Engineer: The target is a polyketide cyclase from Oscillatoriaceae: MQFESTIVVNVQPENIFNIYSHVEHWSEWDPDTISAHIHGDFTPNTVIDLQPQTGGHVKIRIVEVTNNQSFITESRLVFCAIRFEHLLQPLEEQTLVTHRMIFSGLFKLFFYFILGNQLKKALPQTLSALKQFAEHGLIDCGDSKIK

The starting minibinder is: SEDVDNYTPEEMDEARKKFVSNYKEAIKELKKYKKDGGADSPEGRADFEFFKLVLKESRKEFFKKFKKKNKNNPKLIAKAKKNMKELAKLLAKL

Co-folded model of the target and the binder:
Amino acid sequence: MQFESTIVVNVQPENIFNIYSHVEHWSEWDPDTISAHIHGDFTPNTVIDLQPQTGGHVKIRIVEVTNNQSFITESRLVFCAIRFEHLLQPLEEQTLVTHRMIFSGLFKLFFYFILGNQLKKALPQTLSALKQFAEHGLIDCGDSKIK
Amino acid sequence: SEDVDNYTPEEMDEARKKFVSNYKEAIKELKKYKKDGGADSPEGRADFEFFKLVLKESRKEFFKKFKKKNKNNPKLIAKAKKNMKELAKLLAKL
Repeated sequence: MQFESTIVVNVQPENIFNIYSHVEHWSEWDPDTISAHIHGDFTPNTVIDLQPQTGGHVKIRIVEVTNNQSFITESRLVFCAIRFEHLLQPLEEQTLVTHRMIFSGLFKLFFYFILGNQLKKALPQTLSALKQFAEHGLIDCGDSKIK
Repeated sequence: SEDVDNYTPEEMDEARKKFVSNYKEAIKELKKYKKDGGADSPEGRADFEFFKLVLKESRKEFFKKFKKKNKNNPKLIAKAKKNMKELAKLLAKL
């Protein structure tokens, strides 16, 4: 059971990956993130405490990191696992960005029915916000815009 | 396209049966989780109540979507309604 969305972003993959790796700043651009706190380096097995805009506080684990190409997180519950894949594909001077959520385990069908409509809307919205931040955030980074 | 609007009545009937079967299996596993003491801690109790809520809400969403896709087939809707009532009773026994 999966949901995915894609967008073309007018920066190179390393610029987007740098945004991903600054987990504690996700709330600054992602409308679906109230807060995020990383407990270690941006490497496999590191836990992130996430408060999404909708739903309760969750713990996610980084399960895979491929520099400038992808990172993957997983939230494991007793009867369900939720895998979130973030994929960066170079497209000349642009990047094709894919966000994919995969539900597995006994309860995957029930999560599909509860979350499906919300995720069909939320995934494109997060990607649109990432695009805006990546393409304009380099100008807004720090106090440069205030000058 | 991955549009689900092309389902036949036979495919919708199979989707109904699959949902009911998976729901009953989930009830069985929640029963086992409680029986095995999984709900005895505060964290395990919170998980148990959360998954009961997930079953309740997913049943409601399934039936809402099933009625919308089968609005011209009241016999299929009646079968699903009977199933939803049965599943609600099973959940209430947890």

Analyst: Every structure and every effect on binding discussed here comes from computation rather than measurement.

Engineer: Is binding lower or higher after the binder mutations E25R and F51R?

Analyst: Lower, by prediction, so the starting design remains the parent. In it, E25 on helix 1 lies against target L106, and F51 on helix 2 nestles among target L77, F79, F107 and F111. The mutant has no reliable pose. Burying arginine in that oily cluster is plausibly costly, though the two mutations can't be separated.

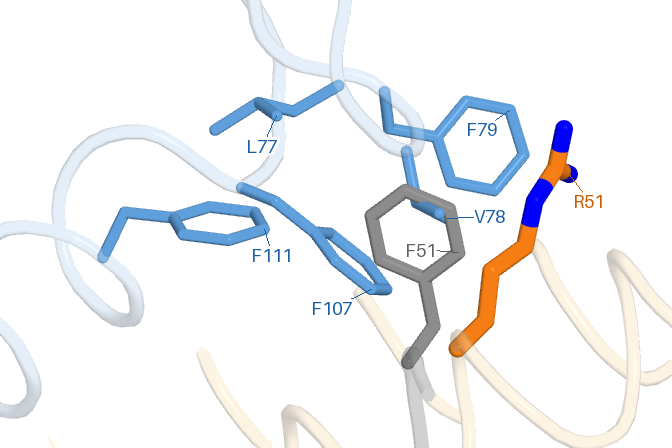
Binder F51R among target L77, V78, F79, F107 and F111, with the old side chain gray, the new one orange and target residues blue. These views use one predicted model apiece and draw its polar contacts as dashes; the text counts only contacts that most of the models share.

Engineer: How do F50R and S58Y affect affinity?

Analyst: Predicted affinity drops sharply. On the parent's helix 2, F50 meets target F111, and S58 sits against target F110 and I114. The mutant can't be placed with confidence. Either a charge beside a nonpolar surface or a large ring in serine's small space could be responsible.

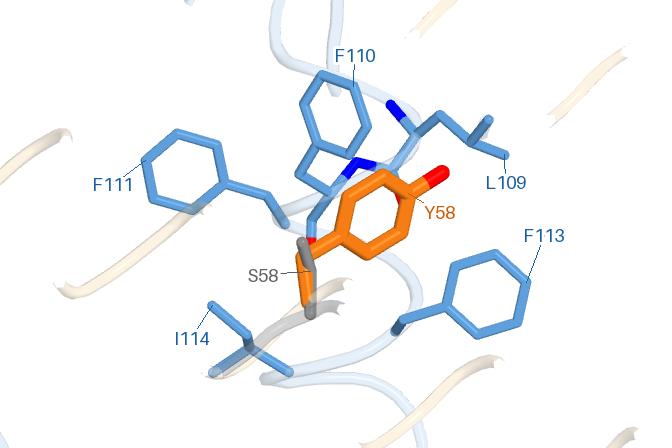
Binder S58Y, laid onto the parent's pose, near target F110, F113 and I114.

Engineer: What is the expected outcome of F50W alone?

Analyst: Probably much weaker binding. Tryptophan keeps the aromatic character that suits target F111, yet no dependable pose emerges. I infer that its larger double ring fits this spot poorly.

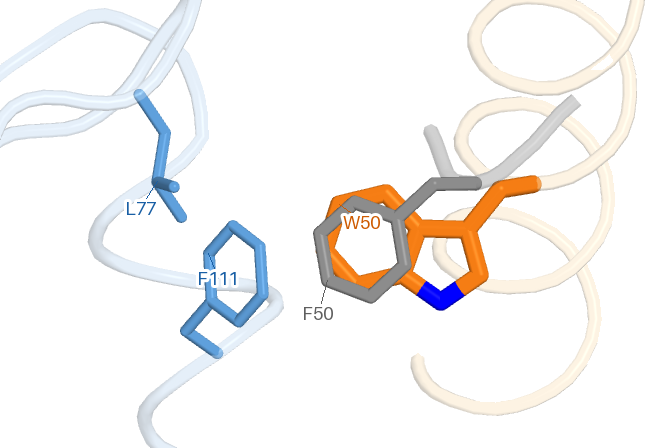
Binder F50W beside target L77 and F111.

Engineer: Suppose D47E and E61Q are present. Is this a poorer binder?

Analyst: No, it is predicted to be a better one, and it becomes the parent. On helix 2, D47 only grazes target V78, whereas E47 rests against it and hydrogen-bonds to its backbone, presumably thanks to the extra methylene's reach. Q61 keeps the contact E61 has with target F113. Elsewhere, binder D3 gains a salt bridge to target K120. Neither mutation can take sole credit.

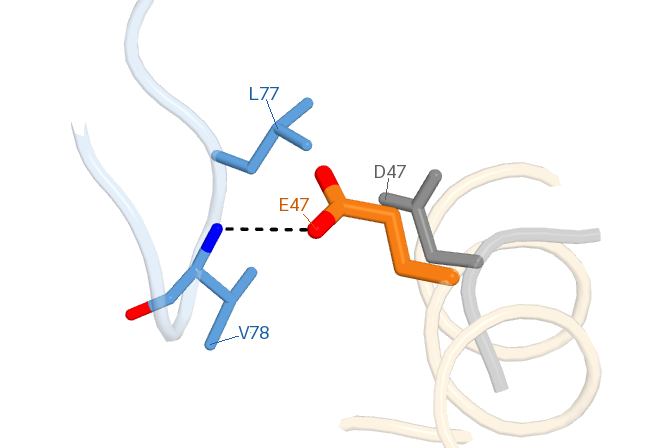
Binder D47E beside target L77 and V78.

Engineer: With S58G, does the binder become less sticky?

Analyst: Yes, far less sticky in the prediction. The parent's serine touches target F110 and I114, while the mutant has no trustworthy pose. Glycine removes the side chain and tends to loosen helices, either of which might matter in this parent.

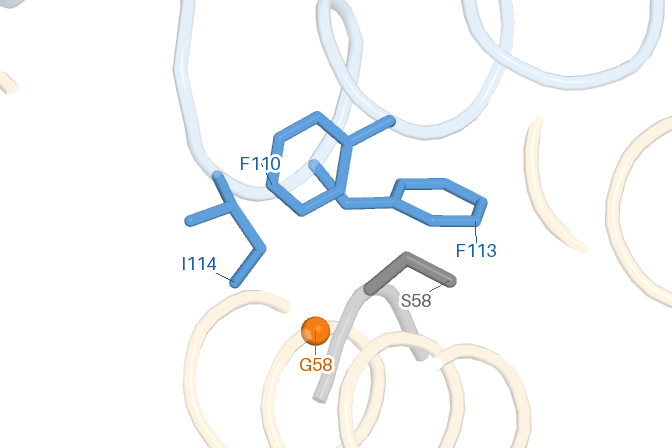
Binder S58G near target F110, F113 and I114.

Engineer: Is binding lower or higher after S58A?

Analyst: Neither; predicted binding is essentially the same, so the parent keeps serine. Alanine still touches target F110 and I114, suggesting that the hydroxyl is dispensable. The salt bridge between binder D3 and target K120 disappears, with no evident net cost.

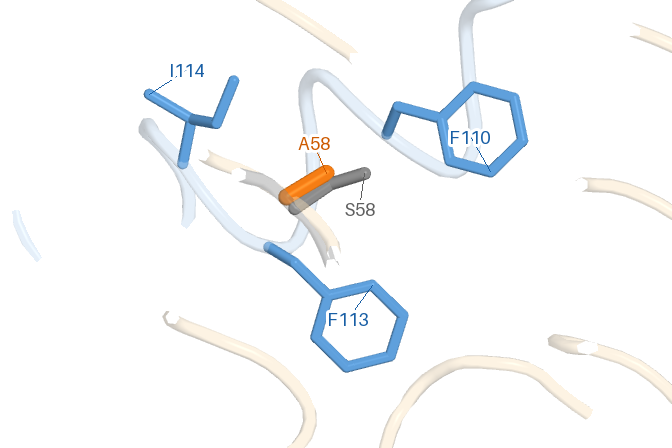
Binder S58A near target F110, F113 and I114.

Engineer: What does Y7R do to affinity?

Analyst: Computed affinity falls steeply. Y7 sits in a binder loop and makes no lasting contact with the target, yet the mutant can't be positioned reliably. The contacts don't explain this result.

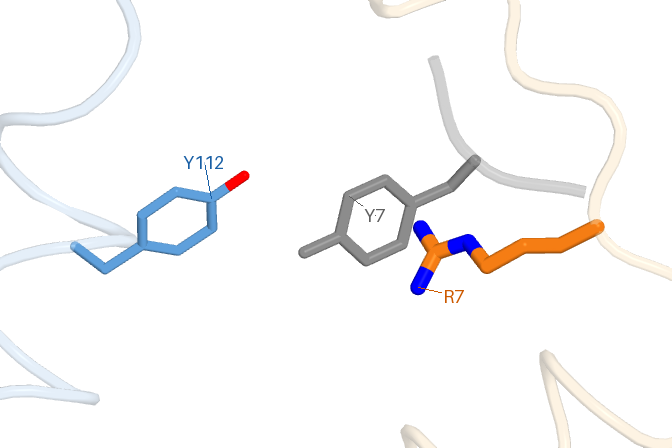
Binder Y7R, laid onto the parent's pose, near target Y112.

Engineer: What should I expect from E47L with F51M?

Analyst: Probably greatly diminished binding. In the parent, E47 hydrogen-bonds to the backbone of target V78, and F51 contacts target L77, V78, F79, F107 and F111. The mutant's pose is uncertain, but leucine's side chain can't make that bond, and methionine replaces a flat ring with a flexible chain. Being hydrophobic is apparently not enough for at least one of these positions.

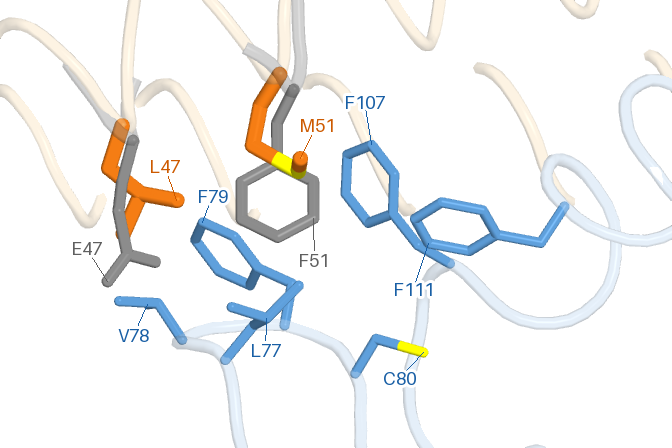
Binder F51M and E47L, laid onto the parent's pose, near target L77, V78, F79, F107 and F111.

Engineer: Would F19I and Q61N make it a poorer binder?

Analyst: Yes, a much poorer one, as modelled. On helix 1, F19 touches target F110 and F113, whereas I19 touches L109 and F113. Binder N22 shifts the opposite way, from target L109 to F110. N61 stays against target F113 and adds a hydrogen bond to its backbone. Losing the aromatic contact may outweigh that bond, though either mutation could be at fault.

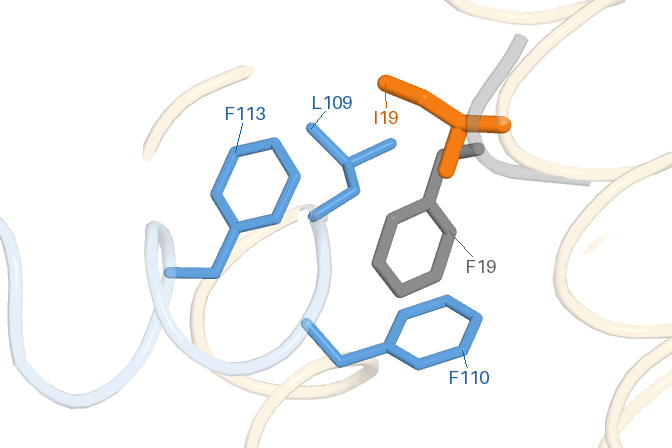
Binder F19I beside target L109, F110 and F113.

Engineer: Does D3E make the binder less sticky?

Analyst: Yes, it is predicted to be less sticky. D3, in the binder's N-terminal loop, lies against target K120 and forms a salt bridge with it, while E3 holds no steady contact. The charge is unchanged, so geometry may matter. The S58A mutant loses that bridge without a net penalty, however, so the bridge may not be the whole explanation.

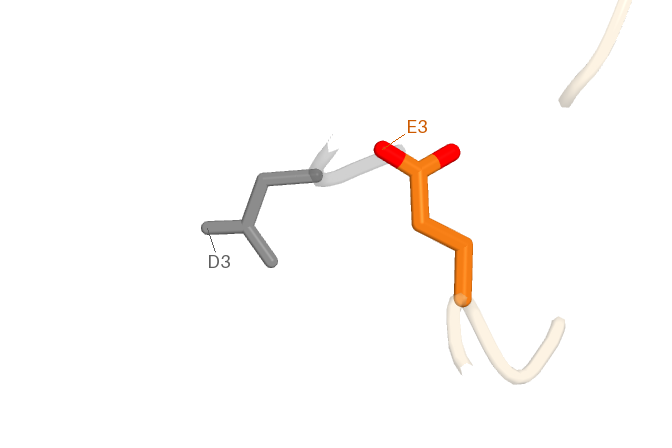
Binder D3E, with the parent laid onto the mutant's pose and no target residue near enough to draw.

Engineer: Is binding lower or higher after V54W?

Analyst: Far lower, according to the prediction. V54 on helix 2 fits among target F107, F111 and I114. No convincing pose emerges with tryptophan, which likely overfills a space suited to a compact side chain.

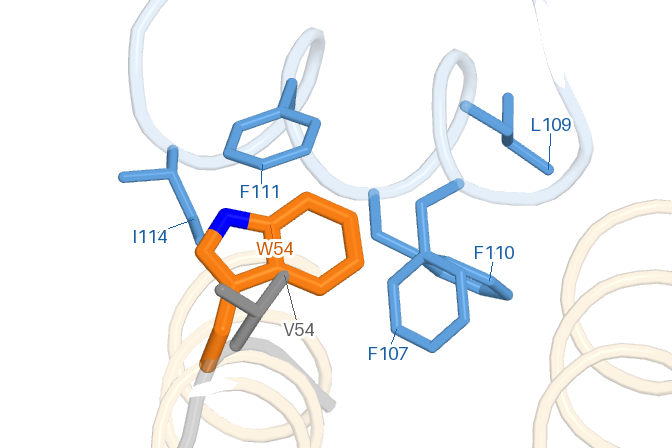
Binder V54W, laid onto the parent's pose, among target F107, F110, F111 and I114.

Engineer: Evaluate the effect of D3E, F19I and F62M together.

Analyst: Predicted affinity decreases. Binder position 3 again loses target K120, and position 19 gives up target F110 and F113 without finding a steady partner. On helix 2, M62 touches target F113 as F62 does. The lost contacts are plausible causes, but they don't explain why the drop is milder than for F19I with Q61N.

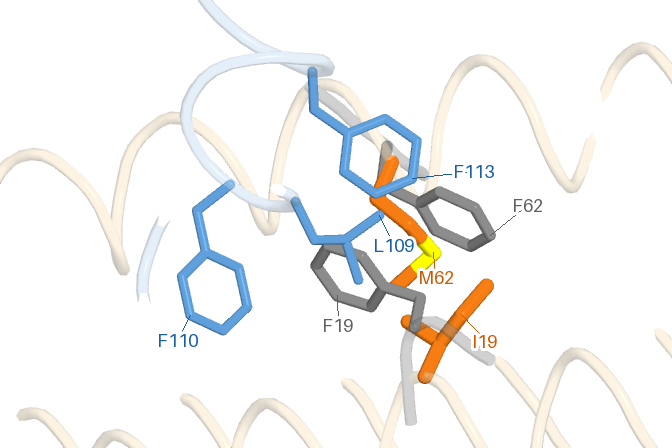
Binder F19I and F62M near target L109, F110 and F113.

Engineer: What is the expected outcome of Y33F and V54Y?

Analyst: Probably a large loss of binding. The parent's Y33, on helix 1, leans on target V78 and F79, and its V54 on target F107, F111 and I114. The mutant's placement is unresolved. Crowding at position 54 would agree with V54W, although removing the hydroxyl at position 33 could contribute.

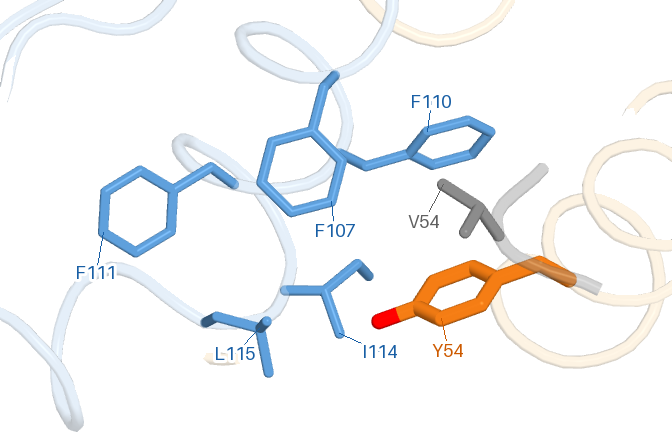
Binder V54Y among target F107, F110, F111, I114 and L115.

Engineer: Suppose N22E is present. Does the binder become poorer?

Analyst: No, its modelled binding improves, and this mutant becomes the parent. On helix 1, E22 rests against target L109 just as N22 does. The new contact lies elsewhere, a backbone hydrogen bond between binder E2 and target Y112. That may help, but how position 22 would bring it about is unclear.

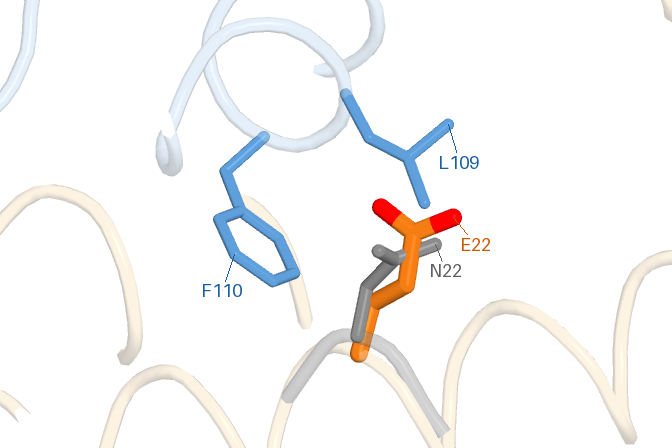
Binder N22E beside target L109 and F110.

Engineer: With E2F, A15V and S58G, does the binder become less sticky?

Analyst: No, it is predicted to be stickier, and all three mutations are kept. In the loop, F2 trades the backbone bond of E2 for packing against target M1, L109 and Y112. On helix 1, V15 reaches target F113, whereas A15 has no steady contact. S58 rests on target F110, but G58 only brushes F110, F113 and I114. Binder M12, A26 and F51 gain contacts with target F113, L106 and V78, respectively, while binder V54 loses target F110.

The added nonpolar packing plausibly drives the gain. Since S58G alone fares so badly in an earlier parent, its cost may be offset or absent here; nothing shows that glycine itself helps.

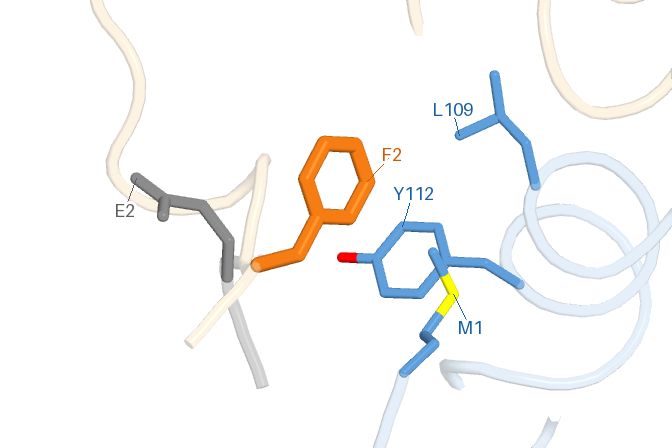
Binder E2F beside target M1, L109 and Y112.

Engineer: Which design is best overall?

Analyst: The one carrying E2F, A15V, N22E, D47E, S58G and E61Q. It has a confidently modelled interface and is predicted to bind far better than the start: SFDVDNYTPEEMDEVRKKFVSEYKEAIKELKKYKKDGGADSPEGRAEFEFFKLVLKEGRKQFFKKFKKKNKNNPKLIAKAKKNMKELAKLLAKL

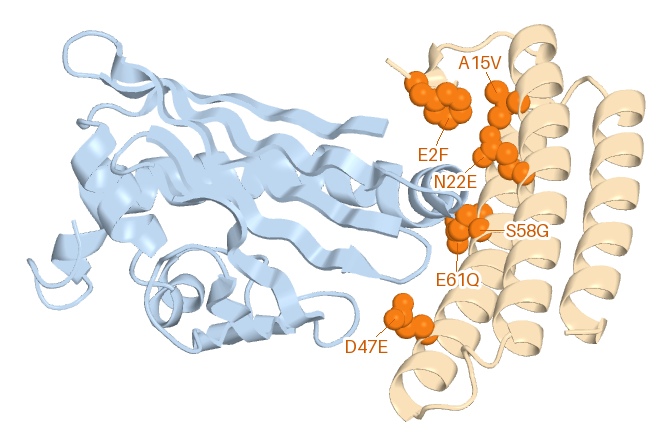
The final complex, with the target pale blue, the binder pale orange and side chains that differ from the start as orange spheres.

Engineer: What does this target want from a binder?

Analyst: The predictions favor a closely fitted nonpolar face over the target's helical F107, F110, F111, F113 and I114 and the neighboring L77, V78 and F79. On the binder, they favor phenylalanine at 50, compact valine at 54 and a small residue at 58. Phenylalanines at 19 and 51 also look important, though that evidence comes from combined mutations.

Around this core, they favor keeping binder D3 near target K120, tyrosine at 7 and glutamate at 22. As parts of combinations, they also favor a glutamate at 47 that reaches the backbone of target V78, and nonpolar side chains at 2 and 15 that extend the packing over target Y112 and F113.

They disfavor larger rings at binder positions 50 and 54, glycine at 58 as a lone change and, less certainly, arginine in the nonpolar core.